A phenylalanine sits on a helix of the target, molybdopterin oxidoreductase from Terrisporobacter, in a greasy patch bordered by lysines. Beside the helix run short strands and a loop. The binder is a 76-residue helical minibinder. All structures and outcomes here come from computational prediction, and none from a laboratory measurement.

Target: MKKIFTCIICPNGCEVEVELKNNIIDNIEGATCKKGKEYVIQEISNPQRNIATSVKVLNGDLDIVSVRLNKSISKSMIFDVMKEIKTLEVKAPVKIGDIIKSNILNLDVDVIATKNIDSI

Starting binder: SEREEILEMFARNMMRAVDDGDEEAFRDTARNHRDLSPMFGEEMERLIDEVEEAFARGDDRRAKRVLREVIRMIRQ

Co-folded model of the target and the binder:
């Protein structure tokens, strides 16, 4: 089976073609650097993702605040993390960098605010 | 369903990222949406491609219009 990846490590945006046999990498072509090859290997074996979303704000001049994770998580955890995030509420004021939820799902990952929201 | 709710949240997050000009948030959210939406097939893939292209060229109105179509497809 062949898959094509676009490396995101540097501005070159190399297209990397990978051949897989039984989920084992058989061949890699197109990678121009070691970091590009490592990126593709990580993407195949244990894809990492970040989440940018929003959390409900109580008593704020806006009713939601942008948030993100402070570290990436396994792709397999996205659904469960989003289920937890959609239950969260935070009371205004909110400042950039505030930890909205510490250690979500025991992943050693925090949900942090990326915008300021003033109280009404 | 809960999956459909989360996909709709991602589509709305992309709309907010467009309004904010937040390329990192947009990219992460689009990637996550693709990961969770394979059951919608090639038409969903085409719509997300179109959103990404529109955002990349600064066509915010087009990007949001297509994102509303994404939401309609999820709700069907």
């Amino acid at each position: 089976m062949k898959k094509i990846f676009t490396c995101i490590i540097c501005p070159n945006g190399c297209e990397v073609e990978v051949e897989l046999k039984n989920n084992i990498i058989d061949n890699i072509e197109g990678a121009t650097c070691k970091k590009g090859k490592e990126y593709v290997i990580q993407e195949i074996s244990n894809p990492q993702r970040n989440i940018a979303t929003s959390v409900k704000v109580l008593n704020g001049d806006l009713d939601i605040v942008s948030v993100r994770l402070n570290k990436s998580i396994s792709k397999s955890m996205i659904f469960d993390v989003m289920k937890e995030i959609k239950t969260l509420e935070v009371k205004a004021p909110v400042k950039i960098g505030d930890i909205i939820k510490s250690n979500i799902l025991n992943l050693d990952v925090d949900v942090i605010a990326t915008k300021n929201i003033d109280s009404i | 369903s809960e999956r459909e709710e989360i996909l709709e949240m991602f589509a709305r997050n992309m709309m907010r990222a467009v309004d904010d000009g937040d390329e990192e948030a947009f990219r992460d959210t689009a990637r996550n949406h693709r990961d969770l939406s394979p059951m919608f097939g090639e038409e969903m893939e085409r719509l997300i491609d179109e959103v990404e292209e529109a955002f990349a060229r600064g066509d915010d109105r087009r990007a949001k219009r297509v994102l509303r179509e994404v939401i309609r497809m999820i709700r069907q």

The phenylalanine is the target's F79, and I78 and M82 complete the patch. The binder's first helix lies across it and reaches the target's strand at A52 and T53, while its second helix meets the target's R49, N50 and K75. Every swap below is in the binder, and each mutant is made from, and compared with, the best design so far.

The first mutant is I6V+L47A. The binder's I6 rests on the target's F79 and M82, while L47, in the third helix, has no lasting contact with the target. The pair is expected to hurt and is dropped. V6 keeps both partners, so the contacts offer no explanation, though smaller side chains may loosen the interface or the binder's own fold.

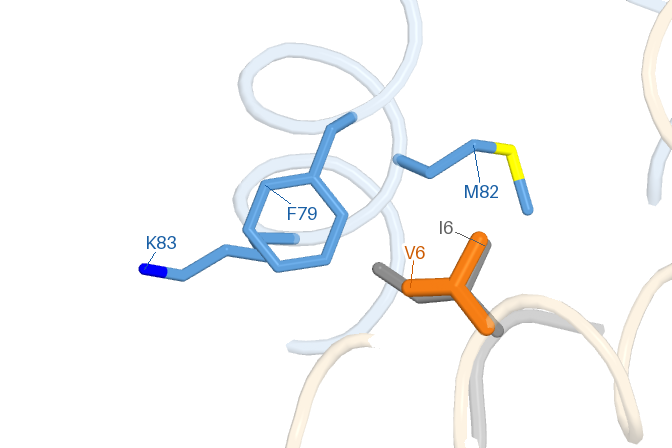
I6V beside the target's F79, M82 and K83, with the old side chain gray, the new one orange and target residues blue. Each close-up shows one of several predicted models, with close polar atoms joined by dashes; only those that persist from model to model count as bonds in the text.

I6D+A25Y changes the same isoleucine along with A25, which only grazes the target's A52. It underperforms badly in silico, and no reliable bound arrangement emerges. A charge against a greasy patch is a likely cost, although the bulky tyrosine could also interfere.

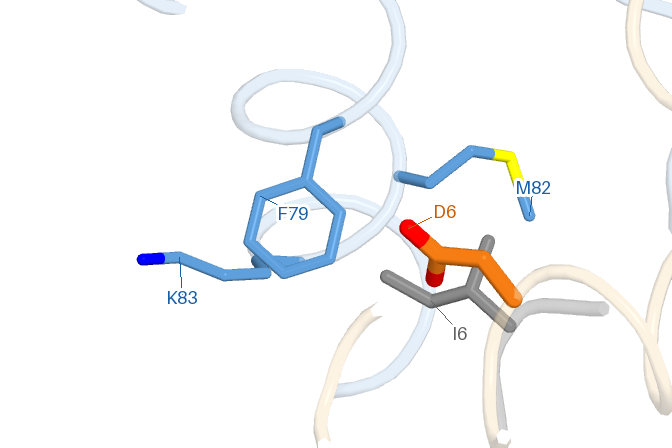
I6D, overlaid on the earlier pose, near the target's F79, M82 and K83.

In E2V+R31W, the outgoing E2 touches the target's F79 and K83 and forms a salt bridge with K86. R31 bonds to the target's Y39 and E43 but lies against its similarly charged R49. The swaps are expected to hurt greatly, leaving the binder's placement uncertain. Both trade charged groups for hydrophobic ones in polar surroundings.

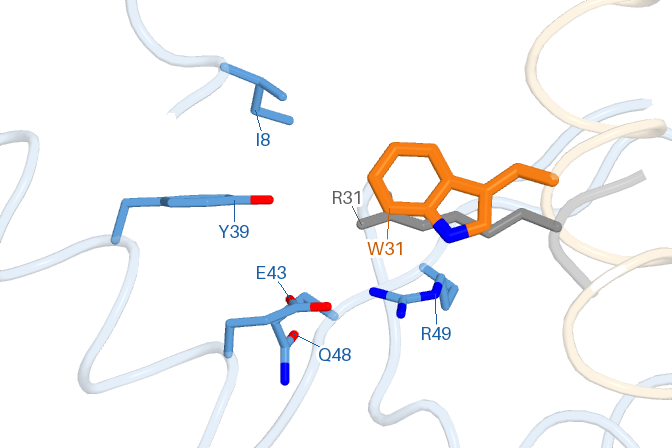
R31W with the target's Y39, E43 and R49.

Next comes N13D+I48M. N13 hydrogen-bonds to the target's T53 and the backbone of A52, whereas I48 makes no steady contact. This mutant outperforms in silico, and both swaps are carried forward. D13 bonds to the target's T53 and S54, plausibly because a carboxylate accepts hydrogen bonds well, though M48 may contribute. The binder's I6 also gains the target's K83, while F10 loses I78.

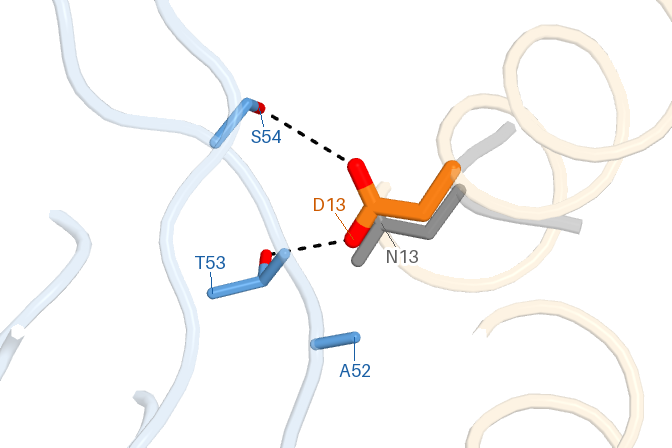
N13D with the target's A52, T53 and S54.

D13S+N32H alters that aspartate and N32, which bonds to the backbone of the target's N50 and leans on I78. A large drop follows in silico, with no dependable pose. Serine may be too short to bridge both strand residues, and histidine may fit the backbone bond poorly.

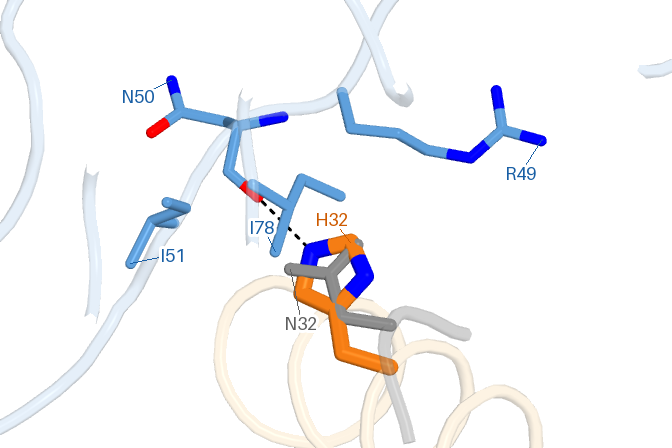
N32H with the target's R49, N50, I51 and I78.

V18I+R31Q pairs a position lacking steady target contact with the arginine that meets the target's Y39, E43 and R49. It is expected to help and becomes the best design so far. Q31 gives up both bonds but still lies against R49. Relief of charge repulsion is a reasonable guess, and the earlier tryptophan mutant suggests that removing the charge is no guarantee. The share due to I18 is unknown.

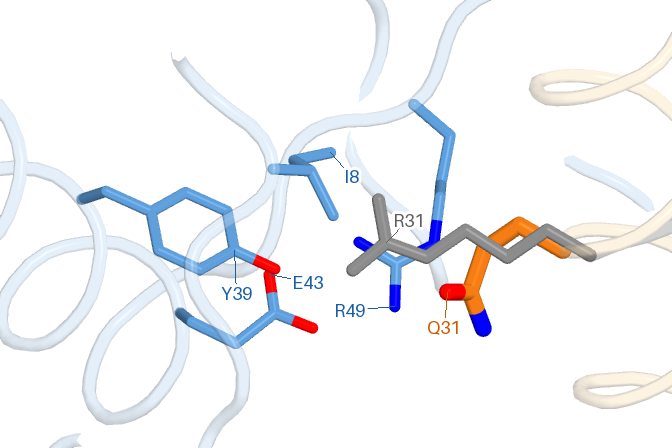
R31Q with the target's Y39, E43 and R49.

D22H+D28R replaces D22, a loop residue without a steady partner, and D28, which touches the target's N50 and now pairs with R68. The mutant underperforms by a wide margin in silico. R28 keeps N50, but the salt bridge goes, as does the one from the binder's E2 to the target's K86. Two arginines side by side probably repel.

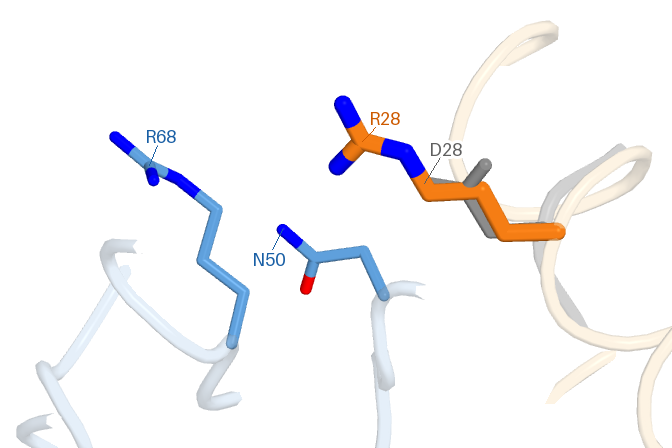
D28R with the target's N50 and R68.

D28H+D35L takes the same D28 together with D35, which forms salt bridges with the target's R49 and K75. These swaps are expected to hurt. H28 still touches the target's N50, and L35 lies on K75 and I78, but the added greasy contact apparently cannot repay the lost charge pairing.

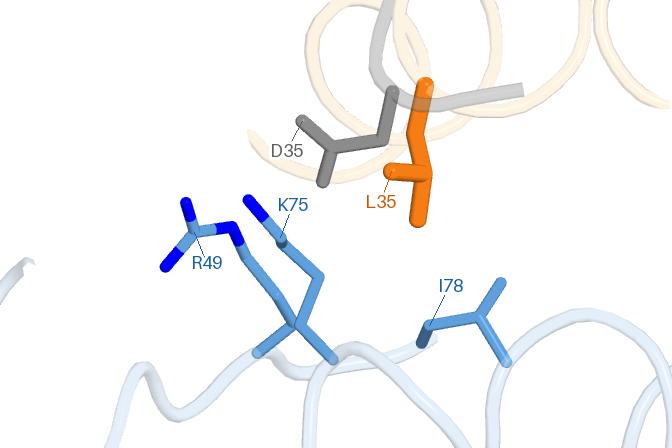
D35L with the target's R49, K75 and I78.

With E2R+R16N, the residues replaced are E2, against the target's K83 and K86, and R16, which bonds to its S54 and rests on I64. The result underperforms severely in silico. The binder shifts, leaving R2 brushing the target's I96 and G97 and N16 against R49, and D13 loses its bond to the target's S54. Repulsion from the lysines, the shorter reach at 16, or both could drive the move.

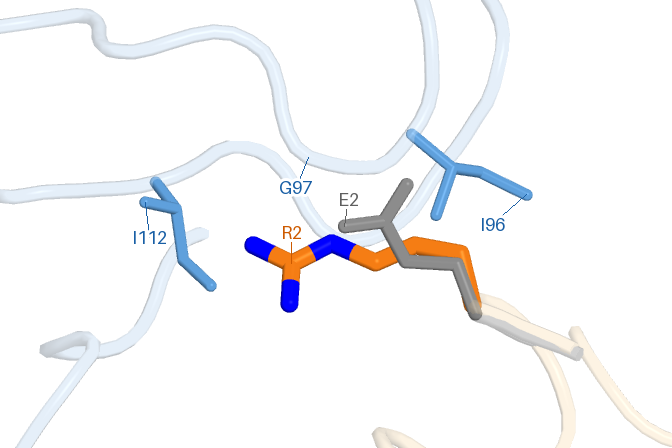
E2R, with the old binder overlaid on the new pose, near the target's I96, G97 and I112.

D13L+D35E changes the aspartate bonded to the target's T53 and S54 and the one paired with its R49 and K75. It is expected to hurt a great deal, and the model cannot place the binder with confidence. Leucine's side chain cannot hydrogen-bond, which may be reason enough, so the effect of the longer acid at 35 stays unresolved.

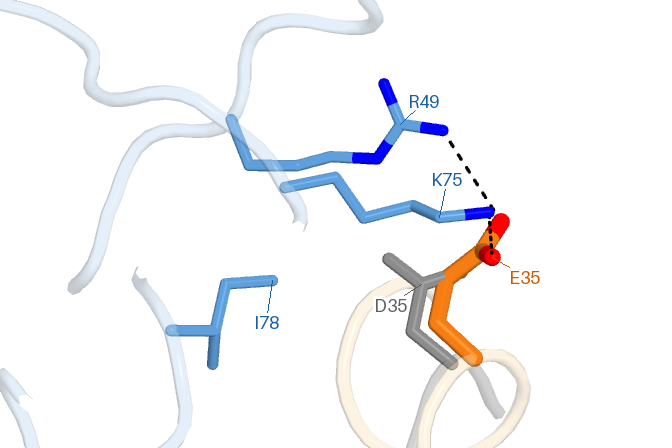
D35E with the target's R49, K75 and I78.

In M9K+T29V, M9 starts out against the target's M82 and K86, and T29 bonds to the backbone of its A52. The mutant performs about the same in silico and is not kept. K9 retains both contacts and adds hydrogen bonds to the target's S54, while V29 simply rests on A52. The binder's E2 moves its salt bridge from the target's K86 to K83. Gains and losses may cancel.

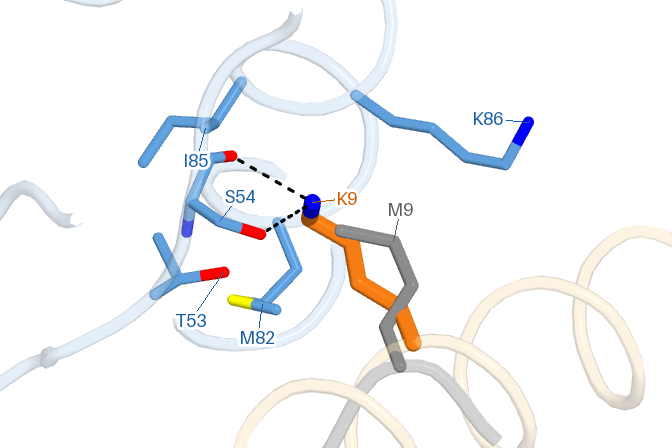
M9K with the target's T53, S54, M82 and K86.

F10Y+D20P involves F10, on the target's M82, and D20, now only skimming its K115. Here the swaps are expected to hurt substantially. Y10 keeps M82 and P20 has no steady partner, while the binder's E2 and N32 lose their links to the target's K86 and I78, respectively. Proline may distort the end of the helix, or the added hydroxyl may sit poorly in the greasy patch.

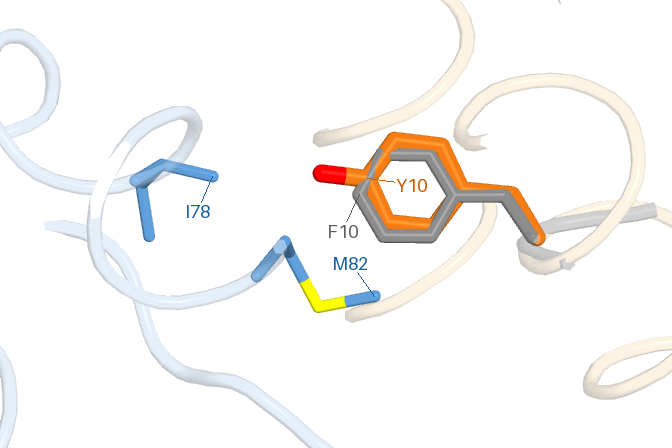
F10Y with the target's I78 and M82.

D13S+R16Y replaces the two residues bonded to the target's S54, which also touch its T53 and I64. It underperforms in silico. S13 bonds only to T53, and Y16 lies on S54 and I64 without a hydrogen bond, so the strand is probably held less well. The earlier D13S mutant fares worse still, hinting that N32H adds a cost there.

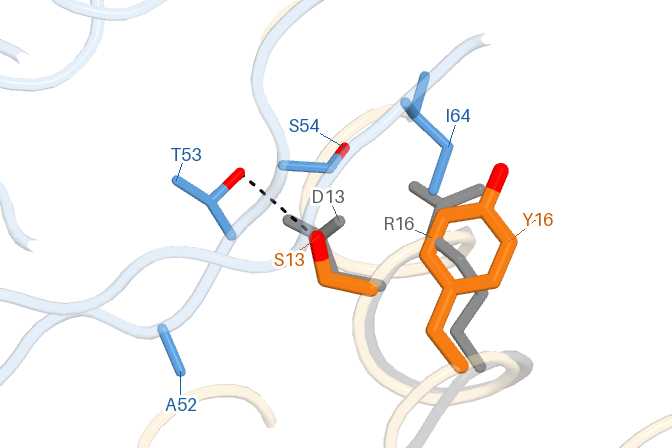
D13S and R16Y with the target's A52, T53, S54 and I64.

D28N+L36W changes D28, partner of the target's N50 and R68, and L36, seated on its I78 and F79. The pair is expected to hurt considerably. N28 loses the R68 salt bridge, W36 keeps only F79, and the binder's D13 lets go of the target's S54. The missing charge and an oversized ring are both plausible causes.

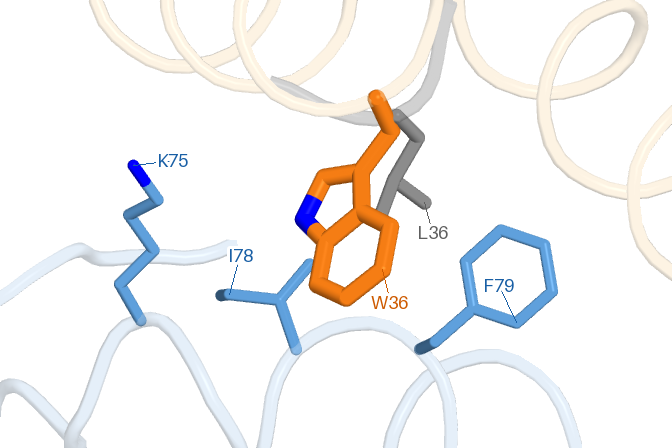
L36W with the target's K75, I78 and F79.

D22Q+D35Q swaps the loop aspartate, which has no regular target contact, and the aspartate between the target's R49 and K75. In silico it underperforms heavily, with no trustworthy pose. Neutral glutamine cannot form salt bridges, which makes position 35 the likelier cause, although both mutants at 22 fare badly.

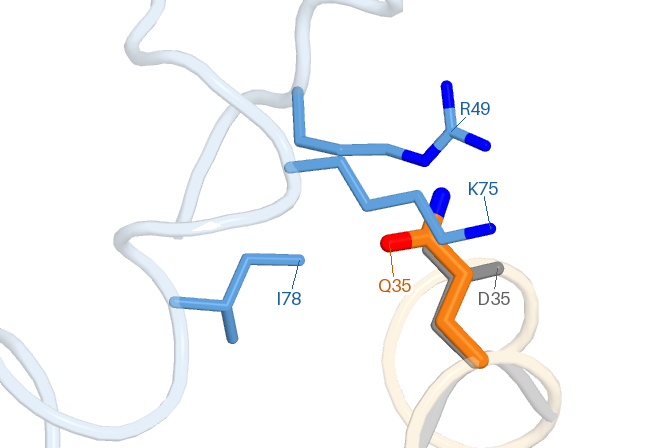
D35Q, overlaid on the earlier pose, near the target's R49, K75 and I78.

N32W+D35Q combines that swap at 35 with a change to N32, which holds the target's N50 backbone and touches I78. It is expected to hurt sharply, and the binder again finds no settled position. Tryptophan may crowd a spot suited to a small amide, on top of the lost charge.

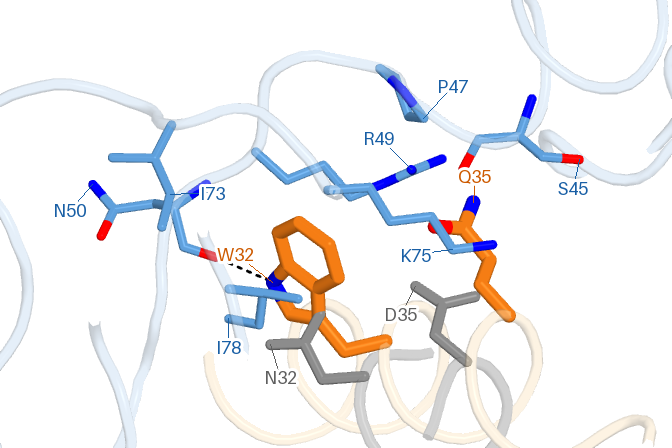
N32W and D35Q with the target's R49, N50, K75 and I78.

The best design overall carries N13D+V18I+R31Q+I48M. It far outperforms the start in silico, and its interface is predicted with confidence.

Final binder: SEREEILEMFARDMMRAIDDGDEEAFRDTAQNHRDLSPMFGEEMERLMDEVEEAFARGDDRRAKRVLREVIRMIRQ

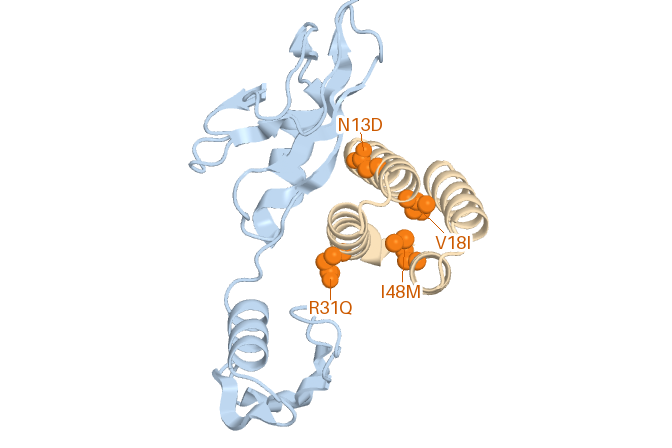
The final complex, with the target pale blue, the binder pale orange and side chains that differ from the start as orange spheres.

Because the swaps come in pairs, the lessons for single positions are inferences. The predictions favor a hydrophobic center, with the binder's I6, F10 and L36 covering the target's I78, F79 and M82. Position 9 appears to accept either methionine or lysine, both long and flexible.

Around that center, they favor acids facing the target's positive charges: E2 and E5 at K86, D28 at R68, and D35 at R49 and K75. Neutral glutamine is preferred at binder position 31, next to the target's R49. Along the target's strand and loop, the favored hydrogen bonds run from the binder's D13 to T53 and S54, R16 to S54, and N32 to the N50 backbone.

The predictions argue against removing or reversing those negative charges, shrinking or charging position 6, putting bulky rings at 31, 32 or 36, and placing proline at the end of the first helix.